Q: What are the target and the starting design, and how do they sit together?

A: The target is a vigilin-like protein from bony vertebrates, possibly a single domain of it: ENERTKDLIVEQRFHRTIIGQKGEKIKEVRDKFPEVIINFPDPSQKSDIVQLRGPKNEVEKCAKFLQKIIADLIENSFSLSVPIFKQFHKNIIGKGGANIKKVRL

The binder is a nanobody, numbered sequentially along its chain: QVQLVESGGGLVQAGGSLRLSCAVSGRTSRTNAMGWFRQAPGKEREFVATIRWSSGSTLYADSVKGRFTISRDTAKNMVFLQMNSLKIEDTALYYCAVLSSSYIDRDLLEYLIDYWGQGTQVTVSS

Structure prediction before any mutation:
Amino acid sequence: ENERTKDLIVEQRFHRTIIGQKGEKIKEVRDKFPEVIINFPDPSQKSDIVQLRGPKNEVEKCAKFLQKIIADLIENSFSLSVPIFKQFHKNIIGKGGANIKKVRL
Amino acid sequence: QVQLVESGGGLVQAGGSLRLSCAVSGRTSRTNAMGWFRQAPGKEREFVATIRWSSGSTLYADSVKGRFTISRDTAKNMVFLQMNSLKIEDTALYYCAVLSSSYIDRDLLEYLIDYWGQGTQVTVSS
């Protein structure tokens, strides 16, 4: 059977979250797609590339499953940032190069 | 298919030494690391040591640091665990493991292992 390699763009900050505190999230993925090898890069490499390898159909299905998880993480992260983002927007005055004051929490 | 065959386990007196070996056959072209884990009766499986395949850099559990040495022979696709100054607490079933992911983290590494051996028993007696 032909193996396929597929690269997913996953911000490094989400890698540990996708794995889960005791591997619970990645275990779900591996149980559903046992023939797919999921290669998270070494944290020191500062890479956003997560590589999937395995049978073509399983790799594509696994990629879609992971992309849904990632989309949910981004959506939840954006929702948690909305209060800070609103505050940041209030501090950005006008279009076209107004001084930008940043409030980080 | 990837197969992992452990050997070298056995019964040894406290203070003694054992050397475990693990041979890997089959598709291993993307082995990024190999390692050893162990499970004592009634306890969770725990990390012992890992070695990055290309660089040879190592990581050890605190409980074995200074006593155990992991090494590899890339030409023979083998990994070894030299266990010195063995303690009764080291009694466990020792598993060889292959990691295709580059992500090495003491807390999460176990959950990223792609292939496990069936284990070799090490029993340390007083």

The starting design has no reliable modelled position on the target. All structures and binding outcomes here are computed from models of the interface, not measured.

Q: What happens with S to G at position 101, L to G at 112 and I to V at 113?

A: The result is a poorer predicted binder. All three mutations trim side chains in CDR3, the third binding loop. Neither version docks convincingly, so contacts cannot explain the drop.

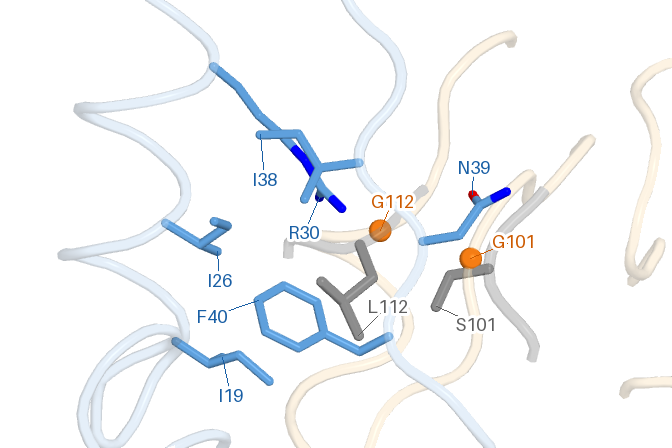
Binder mutations S to G at 101 and L to G at 112 near target I19, I26 and I38 to F40, with old side chains gray, new ones orange and target residues blue. The close-ups each come from a single predicted structure, whose polar contacts are dashed; the text counts only contacts that most of the models share.

Q: And S to K at position 102 with Y to E at 103?

A: This is also a poorer predicted binder, so the starting sequence remains the working design. CDR3 trades neutral side chains for charged ones, and its placement stays uncertain.

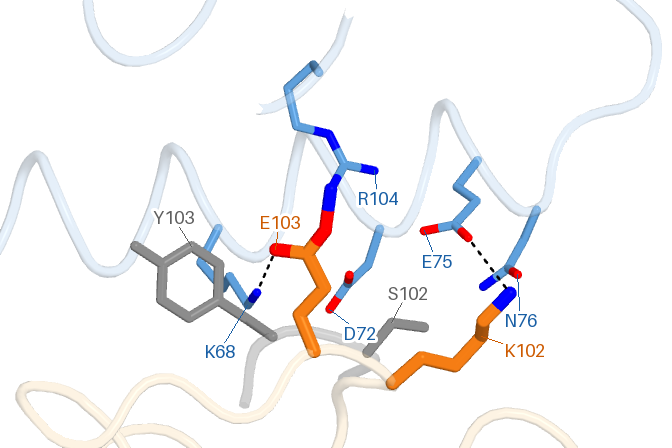
S to K at 102 and Y to E at 103, with the old binder overlaid on the new pose near target K68, D72 and E75.

Q: What about S to N at position 101 alone?

A: That makes a better predicted binder, which becomes the working design. The nanobody now has a defined position, with N101 hydrogen-bonding to the backbone of target I38 and F40 and resting against N39. Asparagine's amide reaches farther than serine's hydroxyl and can both donate and accept hydrogen bonds, which probably suits this exposed strand edge.

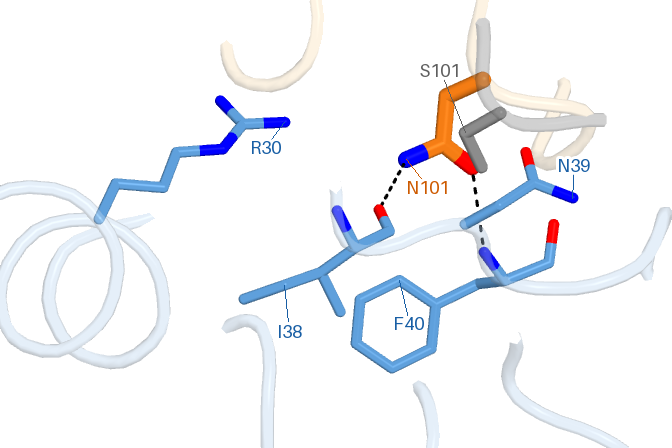
S to N at 101, with target R30, I38, N39 and F40.

Q: How does L to F at position 108 fare, with Y to S at 111 and L to V at 112?

A: The design is a far poorer predicted binder. Before, L108 lies against target R16, I19 and Q21, Y111 against K22 and G23, and L112 against I19. Afterward, the model cannot place the binder reliably. Reshaping this largely hydrophobic surface probably spoils the fit, though no single mutation can be blamed.

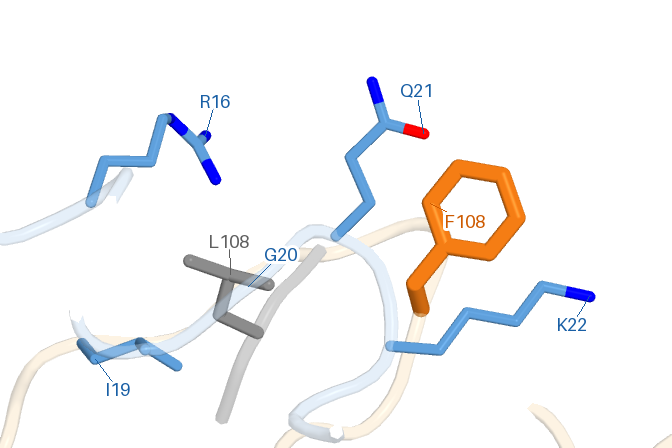
L to F at 108, with the variant superimposed on the earlier pose beside target R16, I19 and Q21.

Q: What of R to H at position 30, D to E at 105 and R to E at 106?

A: Together they give a better predicted binder and are carried forward. In CDR1, H30 grazes target R53, where the arginine had no lasting contact. E105 keeps the aspartate's salt bridge to target R16, and position 106 stays unengaged. Binder E44 also gains a salt bridge to target K22. Shedding positive charge may help near these basic residues, but the individual contributions are unknown.

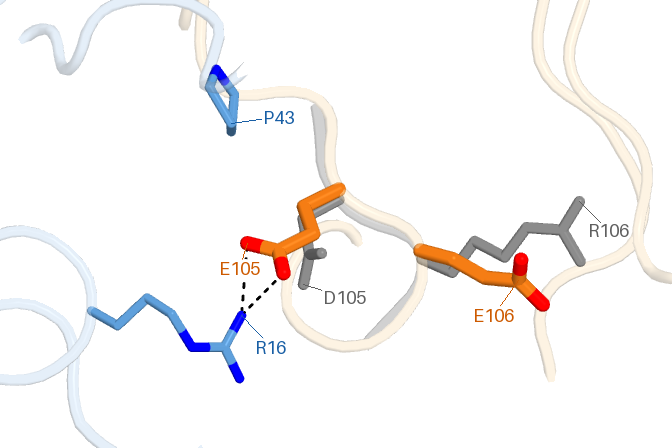
D to E at 105 and R to E at 106, with target R16 and P43.

Q: Suppose the mutations are N to L at position 101, D to Y at 107 and L to V at 108?

A: A much poorer predicted binder results, with no dependable docking. Leucine's side chain cannot make N101's hydrogen bonds, tyrosine cannot form D107's salt bridge to target R16, and valine has less reach than L108. Any of these could contribute.

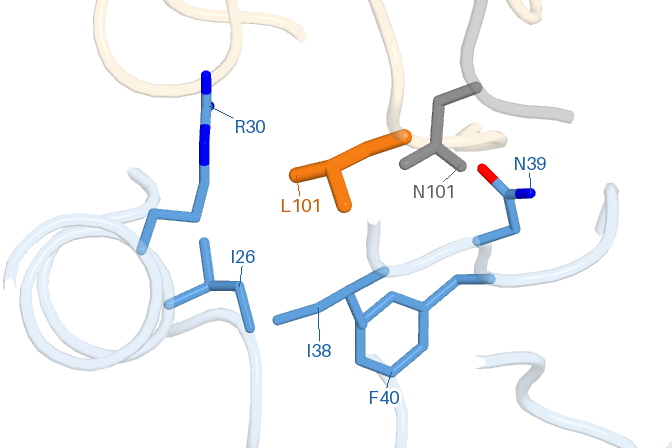
N to L at 101, with target I26, R30 and I38 to F40.

Q: And L to T at position 108 by itself?

A: It too is a far poorer predicted binder. T108 still touches target R16 and I19 but loses Q21. New backbone hydrogen bonds form with target K22 and G23, while the one between binder S102 and target D42 disappears. Leucine's size and hydrophobic shape seem to fit here in a way that short, polar threonine cannot match.

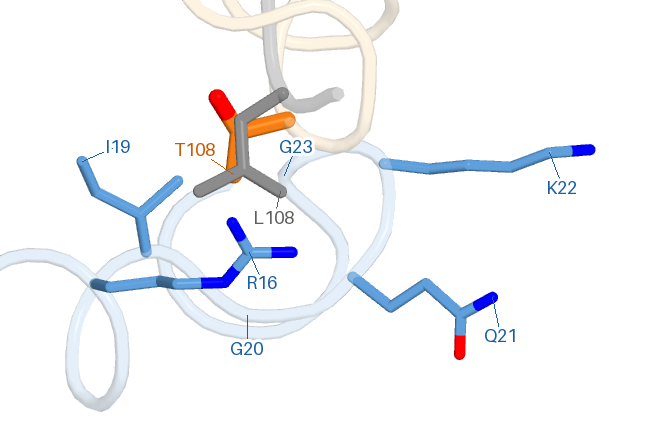
L to T at 108, with target R16 and I19 to G23.

Q: What does S to F at position 100 do?

A: It yields a better predicted binder, the new working design. Serine only brushes target N39, whereas F100 lies against I37. Binder H30, R52 and N101 also gain packing on target I37, D42 and F40, respectively. Covering the hydrophobic isoleucine with a ring plausibly outweighs losing the E44 salt bridge and S102's backbone bond to D42.

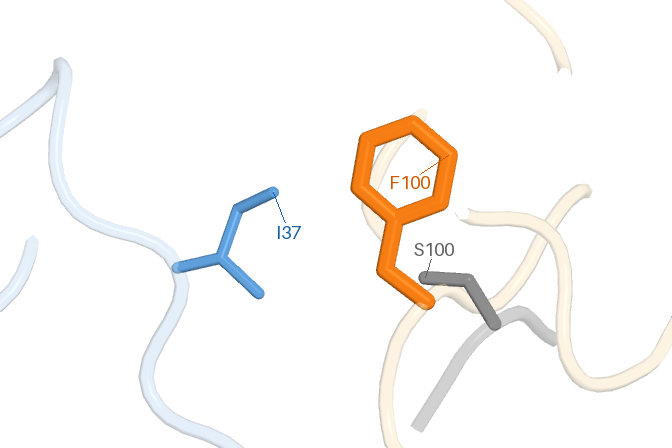
S to F at 100, with target I37.

Q: How about F to Y at position 100, S to K at 102 and Y to V at 103?

A: That combination is a much poorer predicted binder, and its placement becomes uncertain. In the working design, F100 covers target I37, S102 hydrogen-bonds to N39, and Y103 nestles against I19, F40 and P43 while pairing backbones with F40. Lysine may be too long for its site and valine too small, but these effects cannot be separated.

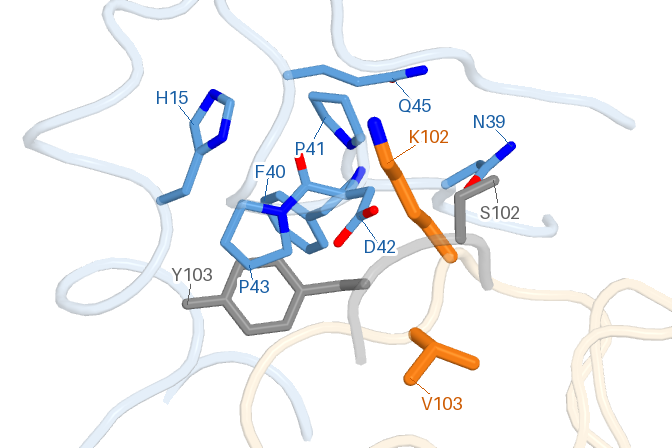
S to K at 102 and Y to V at 103, with the variant overlaid on the earlier pose near target H15 and N39 to P43.

Q: What follows from H to Y at position 30 and N to K at 32?

A: The pair makes a better predicted binder, and both are kept. Y30 retains histidine's packing on target I37 and R53 and also reaches E3, touching it and forming a hydrogen bond. K32 swaps a faint contact with target N39 for a place near the like-charged R53, and binder R52 loses packing on D42. Tyrosine looks the likelier source of the gain, though it is not tested alone.

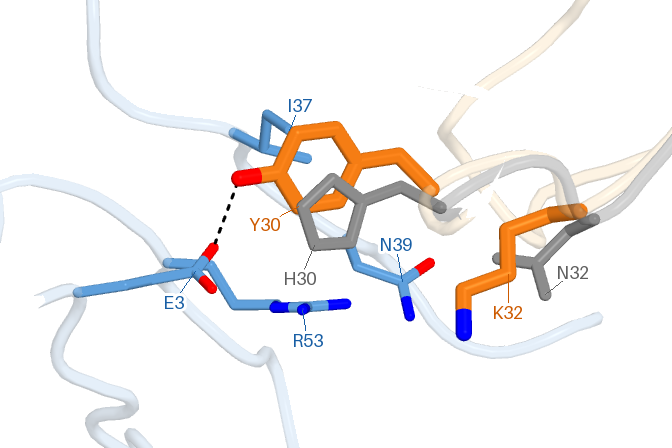
H to Y at 30 and N to K at 32, with target E3, I37, N39 and R53.

Q: And S to I at position 102 with I to T at 104?

A: This design is a far poorer predicted binder. I102 loses serine's hydrogen bonds to target N39 and F40 and its contact with P41. The nanobody shifts: position 104 moves from skimming target D42 and P43 to touching K22, binder R27 engages target E3, E35 and I37, and binder R52 loses its salt bridge to D42. A branched, nonpolar residue at 102 may disrupt the pairing along the strand.

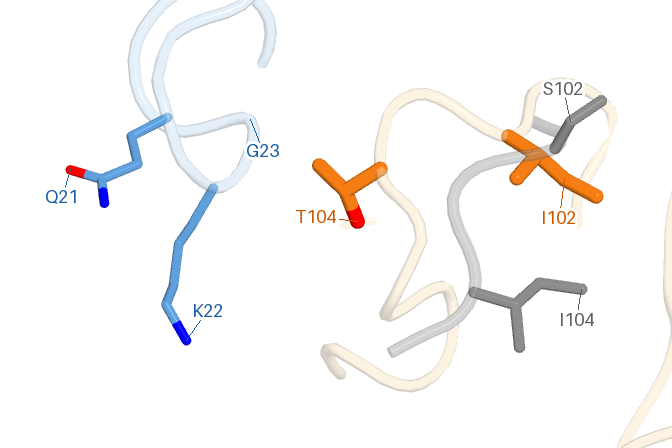
S to I at 102 and I to T at 104, with the old binder superimposed on the new pose by target Q21, K22 and G23.

Q: What about D to Y at position 107 alone?

A: It is neither a better nor a poorer predicted binder to any clear degree, so D107 stays. Its salt bridge to target R16 goes, as does packing by binder E105 on P43 and L112 on I19. The bridge appears dispensable, perhaps because E105 also pairs with R16. That points to the mutations at 101 and 108 in the earlier combination.

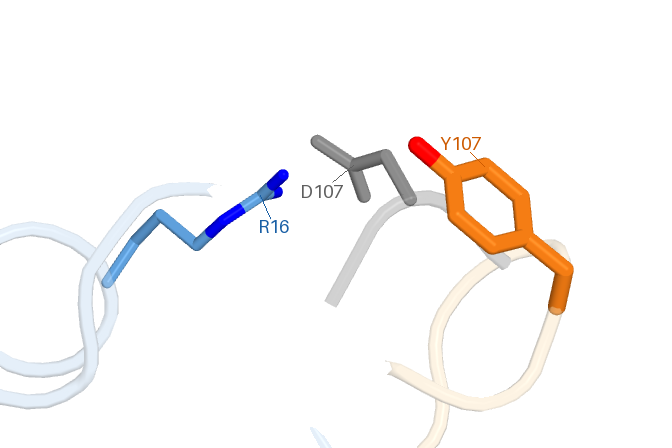
D to Y at 107, with the old binder overlaid on the new pose beside target R16.

Q: What happens with S to G at position 102?

A: The nanobody becomes a much poorer predicted binder. Glycine keeps the backbone bonds to target N39 and F40 and adds one to D42, but loses the side-chain bond to N39 and the packing on P41. Binder R27 gains contacts, while Y30 stops packing on target E3. The serine side chain seems important, and glycine may also loosen the loop.

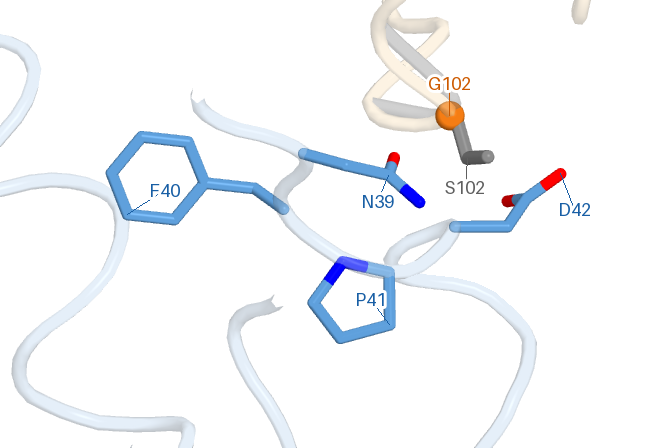
S to G at 102, with target N39 to D42.

Q: And S to N at position 102?

A: This is about as good a predicted binder as the working design, which keeps its serine. N102 preserves the hydrogen bonds to target N39 and F40 and the contact with P41, suggesting that a compact polar side chain is what matters. Binder R52 regains packing on target D42, and Y30 again loses it on E3, so that loss probably does not explain glycine's result.

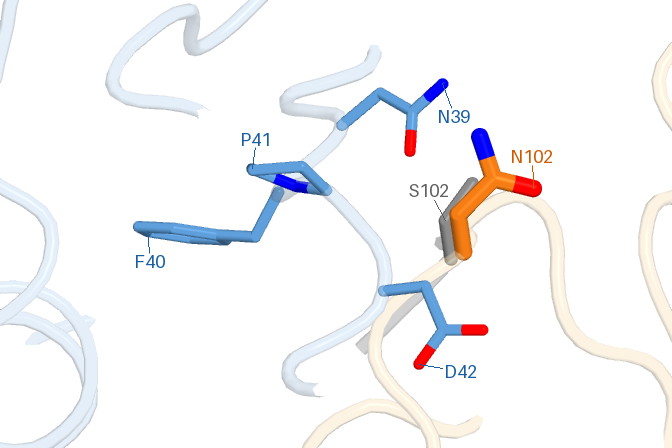
S to N at 102, with target N39 to D42.

Q: How do Y to E at position 30 and N to H at 101 fare?

A: They produce a far poorer predicted binder. E30 still touches target I37 but loses E3 and R53. H101 keeps contact with N39, yet exchanges the bonds to the I38 and F40 backbone for one to target R30, which loses its salt bridge to binder D114. Both mutations remove plausible anchors, so the blame cannot be divided.

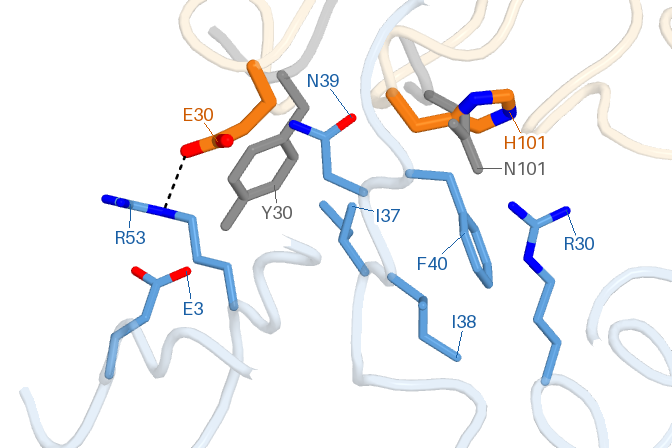
Y to E at 30 and N to H at 101, with target E3, R30, I37 to F40 and R53.

Q: What about F to Y at position 100 alone?

A: The design is a comparable predicted binder, and F100 is retained. Either ring rests on target I37, so the hydroxyl seems to matter little. The earlier drop involving this mutation more likely comes from positions 102 and 103.

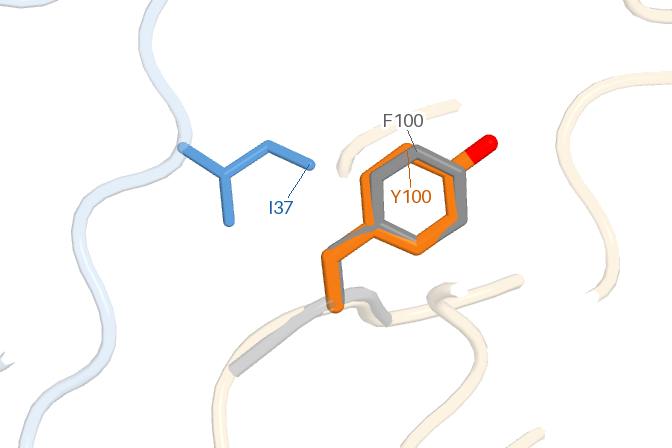
F to Y at 100, with the old binder superimposed on the new pose next to target I37.

Q: Which design is best overall?

A: The working design, carrying Y30, K32, F100, N101, E105 and E106, is a far better predicted binder than the start and has a confidently modelled interface: QVQLVESGGGLVQAGGSLRLSCAVSGRTSYTKAMGWFRQAPGKEREFVATIRWSSGSTLYADSVKGRFTISRDTAKNMVFLQMNSLKIEDTALYYCAVLFNSYIEEDLLEYLIDYWGQGTQVTVSS

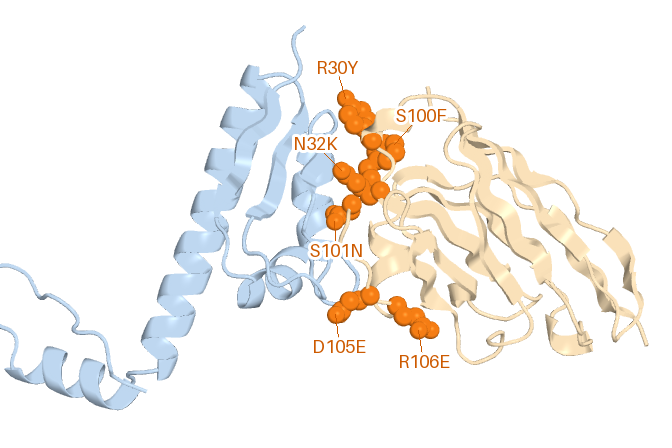
The final complex, with the target pale blue, the binder pale orange and side chains that differ from the start as orange spheres.

Q: So what does this target want from a binder?

A: The predictions favor a CDR3 that runs along target I37 to P41. They favor an aromatic ring at binder position 100 to cover I37, asparagine at 101 to bond with the target backbone, and serine or asparagine at 102 to bond with N39.

Around target I19, the favored design keeps Y103, L108 and L112, with Y111 alongside on K22 and G23; only L108 is tested alone. Y30 extends the interface to target E3 and R53. Binder E105, R52 and D114 pair with target R16, D42 and R30, respectively, while the charge at 107 appears optional.

The predictions argue against glycine at 102 and threonine at 108. Less directly, they discourage replacing N101, putting lysine or isoleucine at 102, or giving up the tyrosines at 30, 103 and 111. Extra backbone hydrogen bonds do not appear to make up for losing a well-fitted side chain.